# Mutating an antibody Fv against an ASCH domain-containing protein

The target is an ASCH domain-containing protein from Lachnospiraceae.

Target sequence: MILDCLIVKEKWLSMILDGYKSLEIRGCRTHKRGLIGLIQSGTGEVKGIASLTDCRKLDKKDFVRLQGFHQIKDKEWEELPYKNVYGWKMENRRRLRKPVKYNHPRGAVIWVKVDIPEEVLYGKEKCDK

Starting Fv, numbered sequentially along each chain: VH: EVQLVESGGGLVQPGGSLRLSCAASGFKVSSQSVHWVRQAPGKGLEWLGEIYKKVGLYDYADSVKGRFTISADTSKNTAYLQMNSLRAEDTAVYYCARIDSKLTPRQFAYWGQGTLVTVSS VL: DIQMTQSPSSLSASVGDRVTITCRASQDIFDGLAWYQQKPGKAPKLLIYSSSKLLSGVPSRFSGSGSGTDFTLTISSLQPEDFATYYCQQAWDYLLTFGQGTKVEIK

This is the structural model for those sequences.
């Protein structure tokens, strides 16, 4: 199955897959929804999957009030490197038992399309434990 | 199965120090967070803090910040609560707790049995 | 930090009664709320996560509702094993806080 896979730095990806972070902060809007893959930046591997359920433009009040979901504690609103700030909401996050390798397209920085075997997506694989 | 076992509670004088242990099995403290929660006799639950060593995250409740330190020894698969400058109001049962990785946000599916700390002269 | 206020502090009820406990947050926590049951001498037990989602193995007579600042735990038909103290907990902020508890006693 071909999935859109989001590239995420290791720290934030670990937090997403371990249940700490459900809101990804980005500088752009997305219209993608439903099942996505999660790539650990720099590895050439899809490490997990999630359901992308919402994308909202945030103001400073939202960013402060949503800290429990985005887990950004080391930057104030004014320090964010974005002209516009968007929260991408993820649910049903699952670590893949076996990471899926892919060939990283030159220049891809946000999204990569990856063919993921359906037995990996729909099997009885569990992350955690 | 996931298990958490607290130990190290006891009687201590005000101003004293005590270190509690949270022995983990069924998961690695190097890859999952451990939280501390206390309950004074006849009172409600109070979250004290967390360690998530994998990402270098340490958080403390304001009530204990500066007096309590949370740490972990990955070779022993054990988290610790170091309590300094103890006061009578620190008398409580101390629990360690862990989230389920499928639960979000942080909600505690696994708890230890608790260990009693009594601060009295 | 986010203050969590439960109501009532205690209540008396009979087996078979419908019991409703409320929890109010000092600010919007969206659906970041858990409910716990605690019996004397025991550790708390998670019942409800994400305000309304029932943990596996928890009887269906328990339900949670609400979002934002106002949340409700309902026990549709109280059973003898349900006499306990119940706590809400916000999990929105990185500094986690509990409500003060609601003791459910036999009438």
């Amino acid at each position: 199955m071909i999935l859109d896979c989001l590239i995420v730095k290791e720290k934030w990806l670990s937090m997403i897959l371990d249940g700490y972070k459900s809101l990804e902060i980005r500088g752009c809007r997305t219209h993608k929804r439903g099942l996505i893959g999660l790539i650990q930046s720099g590895t050439g591997e899809v490490k997990g999957i999630a359901s992308l359920t919402d994308c909202r433009k945030l103001d400073k009040k939202d960013f402060v009030r949503l800290q429990g979901f985005h887990q950004i504690k080391d930057k104030e609103w004014e320090e964010l490197p974005y002209k516009n700030v968007y929260g991408w909401k993820m649910e049903n996050r699952r670590r893949l038992r076996k990471p899926v390798k892919y060939n990283h397209p030159r220049g891809a920085v946000i999204w990569v399309k990856v063919d993921i075997p359906e037995e990996v997506l729909y099997g009885k694989e569990k992350c955690d434990k | 199965e996931v298990q958490l076992v607290e130990s190290g509670g006891g009687l201590v004088q005000p101003g004293g120090s005590l270190r509690l242990s949270c022995a983990a099995s069924g998961f690695k403290v190097s890859s999952q967070s451990v939280h501390w929660v206390r309950q004074a006799p006849g009172k409600g639950l109070e979250w004290l803090g967390e360690i998530y060593k994998k990402v270098g995250l340490y958080d403390y409740a304001d009530s204990v910040k500066g007096r309590f330190t949370i740490s972990a020894d990955t070779s022993k698969n054990t988290a610790y609560l170091q309590m300094n400058s103890l006061r009578a109001e620190d008398t409580a049962v101390y629990y360690c707790a862990r989230i389920d990785s499928k639960l979000t946000p942080r909600q505690f599916a696994y708890w230890g049995q608790g260990t009693l700390v009594t601060v009295s002269s | 930090d986010i203050q969590m206020t439960q109501s009532p502090s205690s209540l008396s009820a009979s087996v078979g009664d419908r019991v409703t406990i409320t929890c109010r947050a000092s600010q919007d926590i969206f659906d970041g709320l858990a409910w716990y049951q605690q019996k004397p001498g025991k550790a708390p037990k998670l019942l409800i996560y994400s305000s309304s989602k029932l943990l596996s193995g928890v009887p269906s007579r328990f339900s949670g509702s609400g979002s934002g600042t106002d949340f409700t735990l309902t026990i549709s038909s109280l059973q003898p094993e349900d006499f306990a103290t119940y706590y809400c907990q916000q999990a929105w902020d990185y500094l986690l806080t509990f409500g003060q508890g609601t003791k459910v006693e036999i009438k």

Every structure and binding outcome described here is computed rather than measured.

## Heavy-chain Arg106→Ser

What happens to binding in the heavy-chain Arg106→Ser variant? It likely goes down.

The mutation replaces a long, positive CDR-H3 side chain with a small, neutral one. Neither design can be placed reliably on the target, so contacts cannot explain the decline. The starting design remains the incumbent, the best so far.

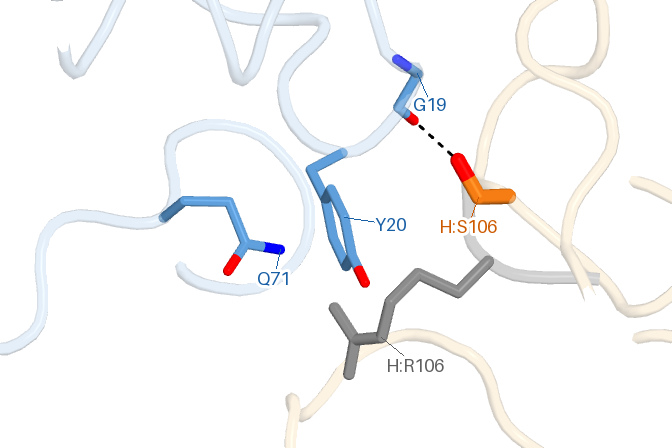
Heavy-chain Arg106→Ser is shown with the old side chain in gray, the new one in orange, and target Gly19, Tyr20 and Gln71 in blue. Dashes in these pictures mark polar contacts in a single prediction; the discussion ignores those that don't recur across predictions.

## Heavy-chain Ser33→Tyr and light-chain Asp28→Tyr

Is it true that heavy-chain Ser33→Tyr with light-chain Asp28→Tyr changes binding very little? No, predicted binding deteriorates.

CDR-H1 and CDR-L1 each gain a bulky ring, and CDR-L1 loses a negative charge. The binding mode is still uncertain, and neither mutation is kept.

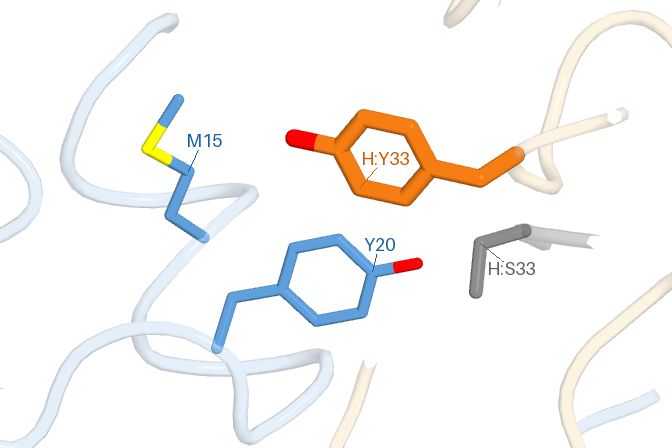
Heavy-chain Ser33→Tyr appears with target Met15 and Tyr20.

## Heavy-chain Arg106→Pro and light-chain Ile29→Val

What do heavy-chain Arg106→Pro and light-chain Ile29→Val do to the interaction? They are expected to loosen it.

Proline removes a charge and constrains the CDR-H3 backbone, while valine shortens a CDR-L1 side chain. Without a dependable complex, the cause stays open. The incumbent stands.

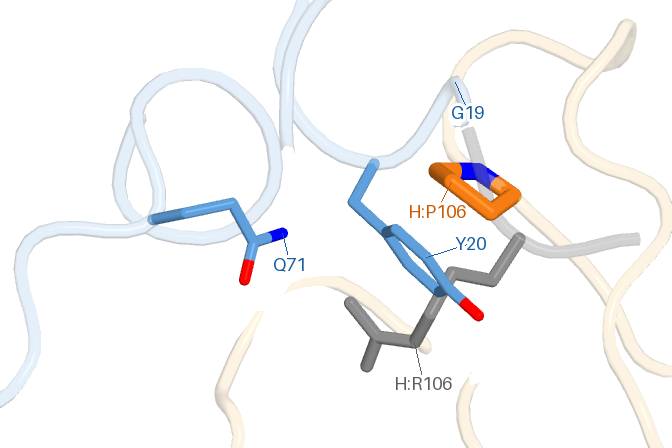
Heavy-chain Arg106→Pro appears with target Gly19, Tyr20 and Gln71.

## Heavy-chain Gln32→Ser and Arg106→Ser

If heavy-chain Gln32→Ser and Arg106→Ser are introduced, is binding predicted to drop? Yes, the prediction is a drop.

Side chains shrink in CDR-H1 and CDR-H3, and the interface remains unresolved. Arg106→Ser is already unfavorable alone, so this says little about position 32. Both are discarded.

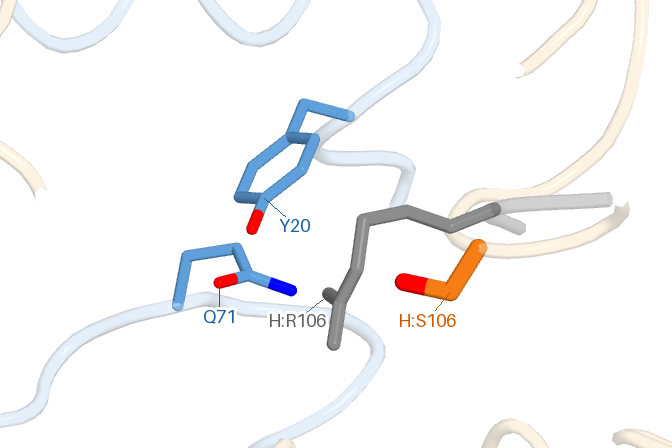
Heavy-chain Arg106→Ser appears with target Tyr20 and Gln71.

## Heavy-chain Tyr52→Trp and light-chain Trp92→Ile

Do heavy-chain Tyr52→Trp and light-chain Trp92→Ile bring stronger binding than the incumbent's? No, modelled binding weakens.

CDR-H2 gets a larger ring and CDR-L3 loses one, but there are no trustworthy contacts to show which matters. The starting design stays.

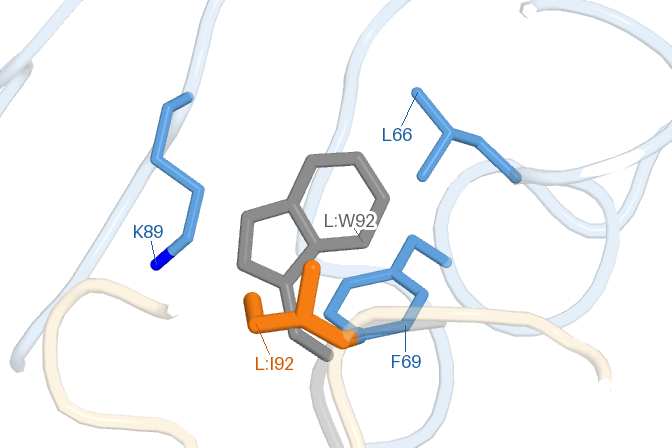
Light-chain Trp92→Ile appears with target Leu66, Phe69 and Lys89, with the old binder superimposed on the new pose.

## Heavy-chain Val55→Tyr and light-chain Tyr94→Asn

What happens to binding with heavy-chain Val55→Tyr and light-chain Tyr94→Asn? It likely stays about the same.

CDR-H2 gains an aromatic ring, and CDR-L3 trades one for a small amide. With the Fv's placement still unsettled, this is weak evidence that either position is tolerant. Neither mutation carries forward.

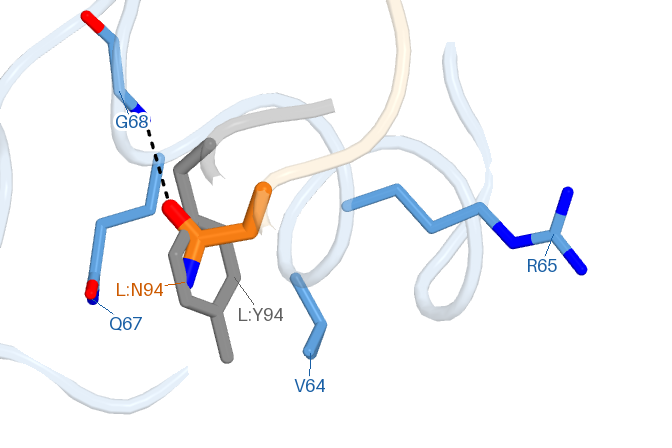
Light-chain Tyr94→Asn appears with target Val64, Arg65, Gln67 and Gly68, with the old binder superimposed on the new pose.

## Heavy-chain Gln32→Lys

True or false: heavy-chain Gln32→Lys changes binding very little? False; predicted binding improves greatly.

The complex now has a well-defined arrangement. The new CDR-H1 lysine forms a salt bridge with target Asp18 and rests against target Asp128. Unlike neutral glutamine, it complements these acidic residues, which apparently outweighs having positive target Arg95 nearby. This variant becomes the incumbent.

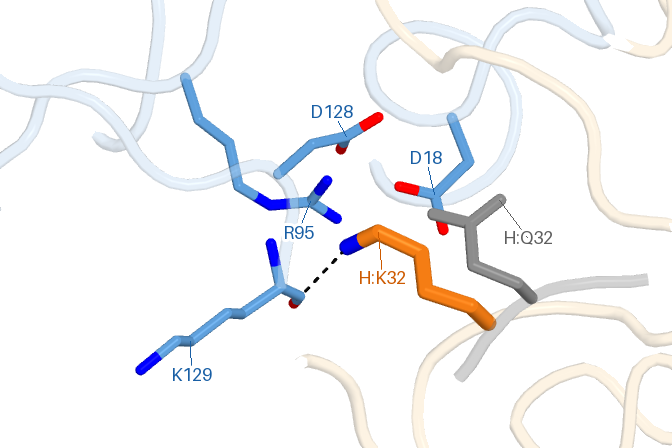
Heavy-chain Gln32→Lys appears with target Asp18, Arg95, Asp128 and Lys129.

## Heavy-chain Lys102→Gln and light-chain Trp92→Met

What do heavy-chain Lys102→Gln and light-chain Trp92→Met do to the interaction? They are predicted to tighten it.

In CDR-H3, lysine only grazes target Arg93, and glutamine only grazes target Arg93, Arg94 and Asp128. Removing a positive charge near arginines may ease repulsion. In CDR-L3, tryptophan lies against target Leu66, Gly68 and Phe69. The more flexible methionine keeps the Phe69 contact, and its backbone hydrogen-bonds to that of Gly68.

Elsewhere, heavy-chain Tyr52, Ile99 and Pro105 gain contact with target Met15, Gly19 and Phe69, respectively, while light-chain Phe30 leaves Phe69. Both mutations are kept and cannot be credited separately.

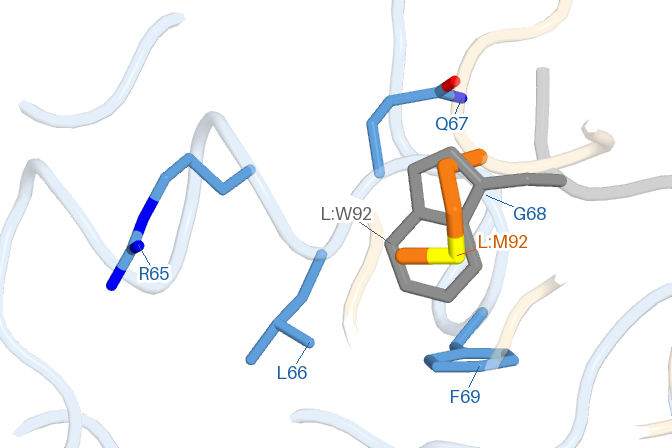
Light-chain Trp92→Met appears with target Arg65 through Phe69.

## Heavy-chain Asp100→Asn and light-chain Asp93→Ser

Assume heavy-chain Asp100→Asn and light-chain Asp93→Ser are introduced. Is binding predicted to drop? No, it is predicted to rise.

Both sit at the fringe. Heavy-chain residue 100, in CDR-H3, still brushes target Gly19 and now also Asp128. Light-chain residue 93, in CDR-L3, skims target Gln67 before and after.

The larger shift surrounds target Asp128, which loses a salt bridge to heavy-chain Lys32 but gains one to heavy-chain Arg98, plus a hydrogen bond from the heavy-chain Ser101 backbone. Removing nearby negative charge may let it settle against CDR-H3, though neither mutation is tested alone. Both join the incumbent.

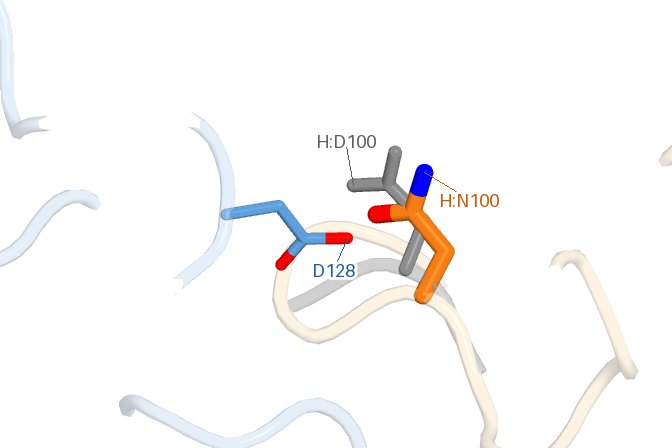
Heavy-chain Asp100→Asn appears with target Asp128.

## Heavy-chain Leu57→Lys and light-chain Phe30→Tyr

Do heavy-chain Leu57→Lys and light-chain Phe30→Tyr bring stronger binding? No, computed binding weakens.

The CDR-H2 lysine retains leucine's contact with target Tyr20 and adds a hydrogen bond to target Gln71. The CDR-L1 tyrosine stays against target Arg65 and Leu66 and adds a hydrogen bond to Arg65.

However, heavy-chain Asp59 loses its salt bridge to target Lys73, and heavy-chain Thr104 and Pro105 lose contact with target Ser22 and Phe69, respectively. These losses may outweigh the new bonds. The pair is dropped.

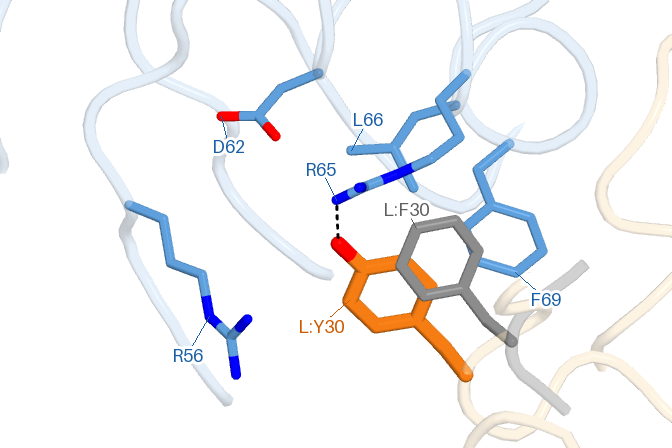
Light-chain Phe30→Tyr appears with target residues including Arg65, Leu66 and Phe69.

## Heavy-chain Tyr52→Trp and light-chain Tyr94→Leu

What happens to binding with heavy-chain Tyr52→Trp and light-chain Tyr94→Leu? It likely goes down.

Heavy-chain Tyr52 nestles among target Ser14, Met15, Asp18 and Tyr20, hydrogen-bonding to Asp18 and the Ser14 backbone. Tryptophan keeps those neighbors but makes neither bond. Light-chain Leu94 touches target Gln67 and Lys73, but the position's backbone hydrogen bond to Gln67 disappears. Either loss could matter, and the incumbent stays.

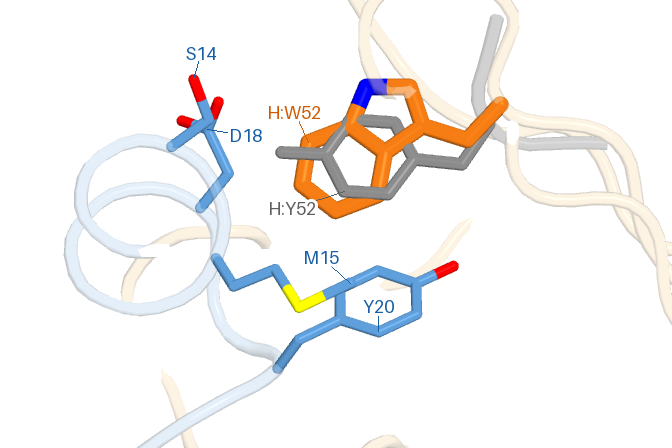
Heavy-chain Tyr52→Trp appears with target Ser14, Met15, Asp18 and Tyr20.

## Heavy-chain Tyr52→Phe and light-chain Met92→Gln

Is it true that heavy-chain Tyr52→Phe with light-chain Met92→Gln changes binding very little? No, predicted binding deteriorates sharply.

Phenylalanine preserves the ring's packing but, lacking the hydroxyl, loses both hydrogen bonds. Glutamine keeps methionine's links to target Gly68 and Phe69 and bonds to the target Arg65 backbone, but gives up Leu66. Heavy-chain Lys32 and Pro105 also stop packing against target Asp18 and Phe69, respectively. The missing hydroxyl and reduced hydrophobic contact may both contribute. Neither mutation is kept.

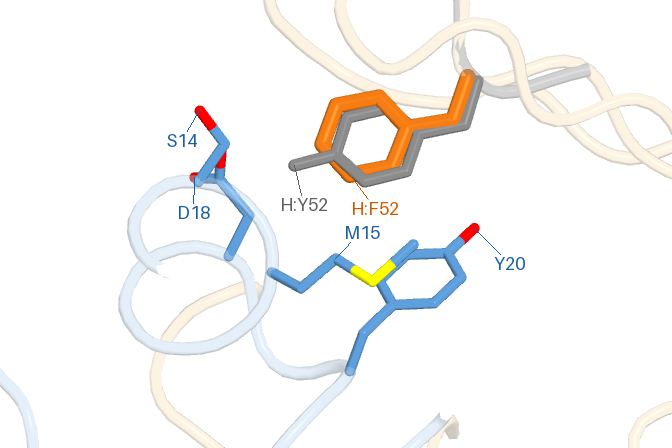
Heavy-chain Tyr52→Phe appears with target Ser14, Met15, Asp18 and Tyr20.

## Heavy-chain Tyr52→Trp and Ile99→Val

What do heavy-chain Tyr52→Trp and Ile99→Val do to the interaction? They are expected to loosen it greatly.

Tryptophan again forfeits both hydrogen bonds. In CDR-H3, isoleucine sits against target Gly19 and Tyr20, whereas the shorter valine hardly reaches target Asp18, Tyr20 and Asp128. Weakening two holds on the same target loop may explain the size of the decline. The incumbent is unchanged.

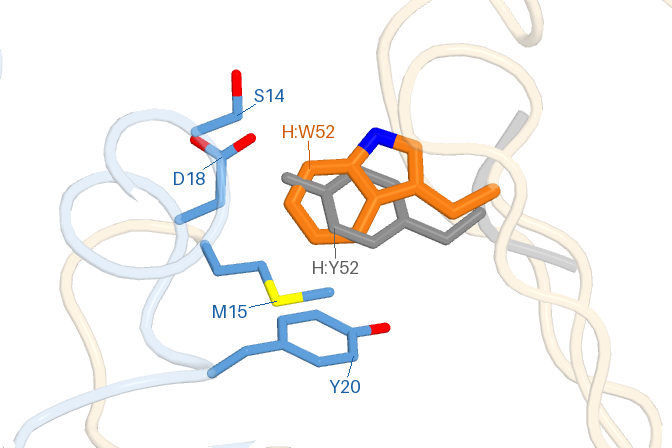
Heavy-chain Tyr52→Trp is drawn among target Ser14, Met15, Asp18 and Tyr20.

## Light-chain Tyr94→Leu

Does light-chain Tyr94→Leu alone bring stronger binding? No, modelled binding weakens.

Leucine keeps tyrosine's contact with target Lys73, but simple packing replaces the backbone hydrogen bond to target Gln67. Tyrosine may help position the CDR-L3 backbone for that bond. This mutation could account for the earlier decline when paired with heavy-chain Tyr52→Trp, and it is discarded.

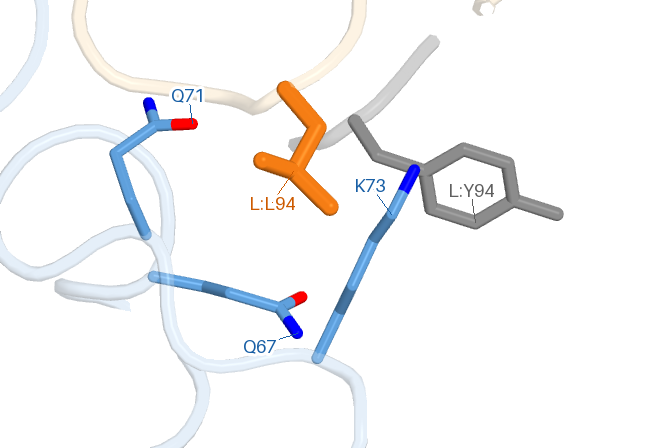
Light-chain Tyr94→Leu appears with target Gln67, Gln71 and Lys73.

## What this target wants from a binder

The best design carries heavy-chain Gln32→Lys, Asp100→Asn and Lys102→Gln with light-chain Trp92→Met and Asp93→Ser. It has a confidently modelled interface and is predicted to bind far better than the start.

Final sequence: VH: EVQLVESGGGLVQPGGSLRLSCAASGFKVSSKSVHWVRQAPGKGLEWLGEIYKKVGLYDYADSVKGRFTISADTSKNTAYLQMNSLRAEDTAVYYCARINSQLTPRQFAYWGQGTLVTVSS VL: DIQMTQSPSSLSASVGDRVTITCRASQDIFDGLAWYQQKPGKAPKLLIYSSSKLLSGVPSRFSGSGSGTDFTLTISSLQPEDFATYYCQQAMSYLLTFGQGTKVEIK

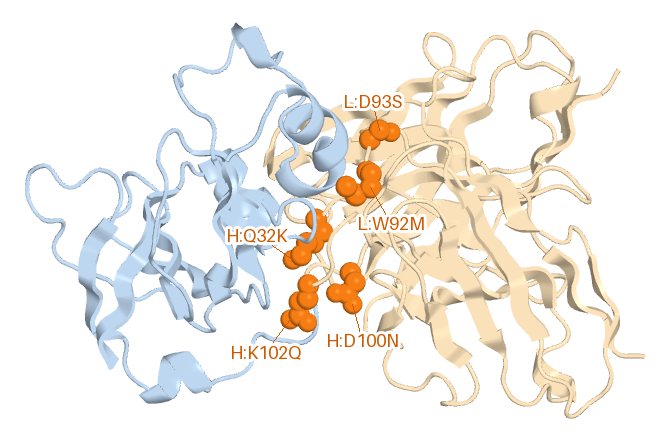
The final complex shows the target in pale blue, the binder in pale orange and the mutated side chains as orange spheres.

The predictions favor positive charge near target Asp18 and Asp128. Heavy-chain Lys32, the only gain traced to a single mutation, ends up against target Asp18 and Lys129, while heavy-chain Arg98, Ser101 and Tyr110 hold Asp128.

They also favor surrounding target Tyr20 with hydrogen-bonding groups from heavy-chain Ser33, His35 and Glu50 and packing from heavy-chain Leu57, Ile99 and Arg106. Heavy-chain Tyr52 supplies both a ring for this patch and a hydroxyl for target Ser14 and Asp18.

Along target Arg65 through Phe69, the preferred light chain offers acidic Asp28, hydrophobic Phe30 and Met92, and aromatic Tyr94. Neutral polar residues appear to suit heavy-chain positions 100 and 102 and light-chain position 93.

The predictions argue against leucine at light-chain position 94. On evidence from paired mutations, they also discourage replacing heavy-chain Tyr52, shortening heavy-chain Ile99, or making hydrophobic contact residues more polar for an extra hydrogen bond.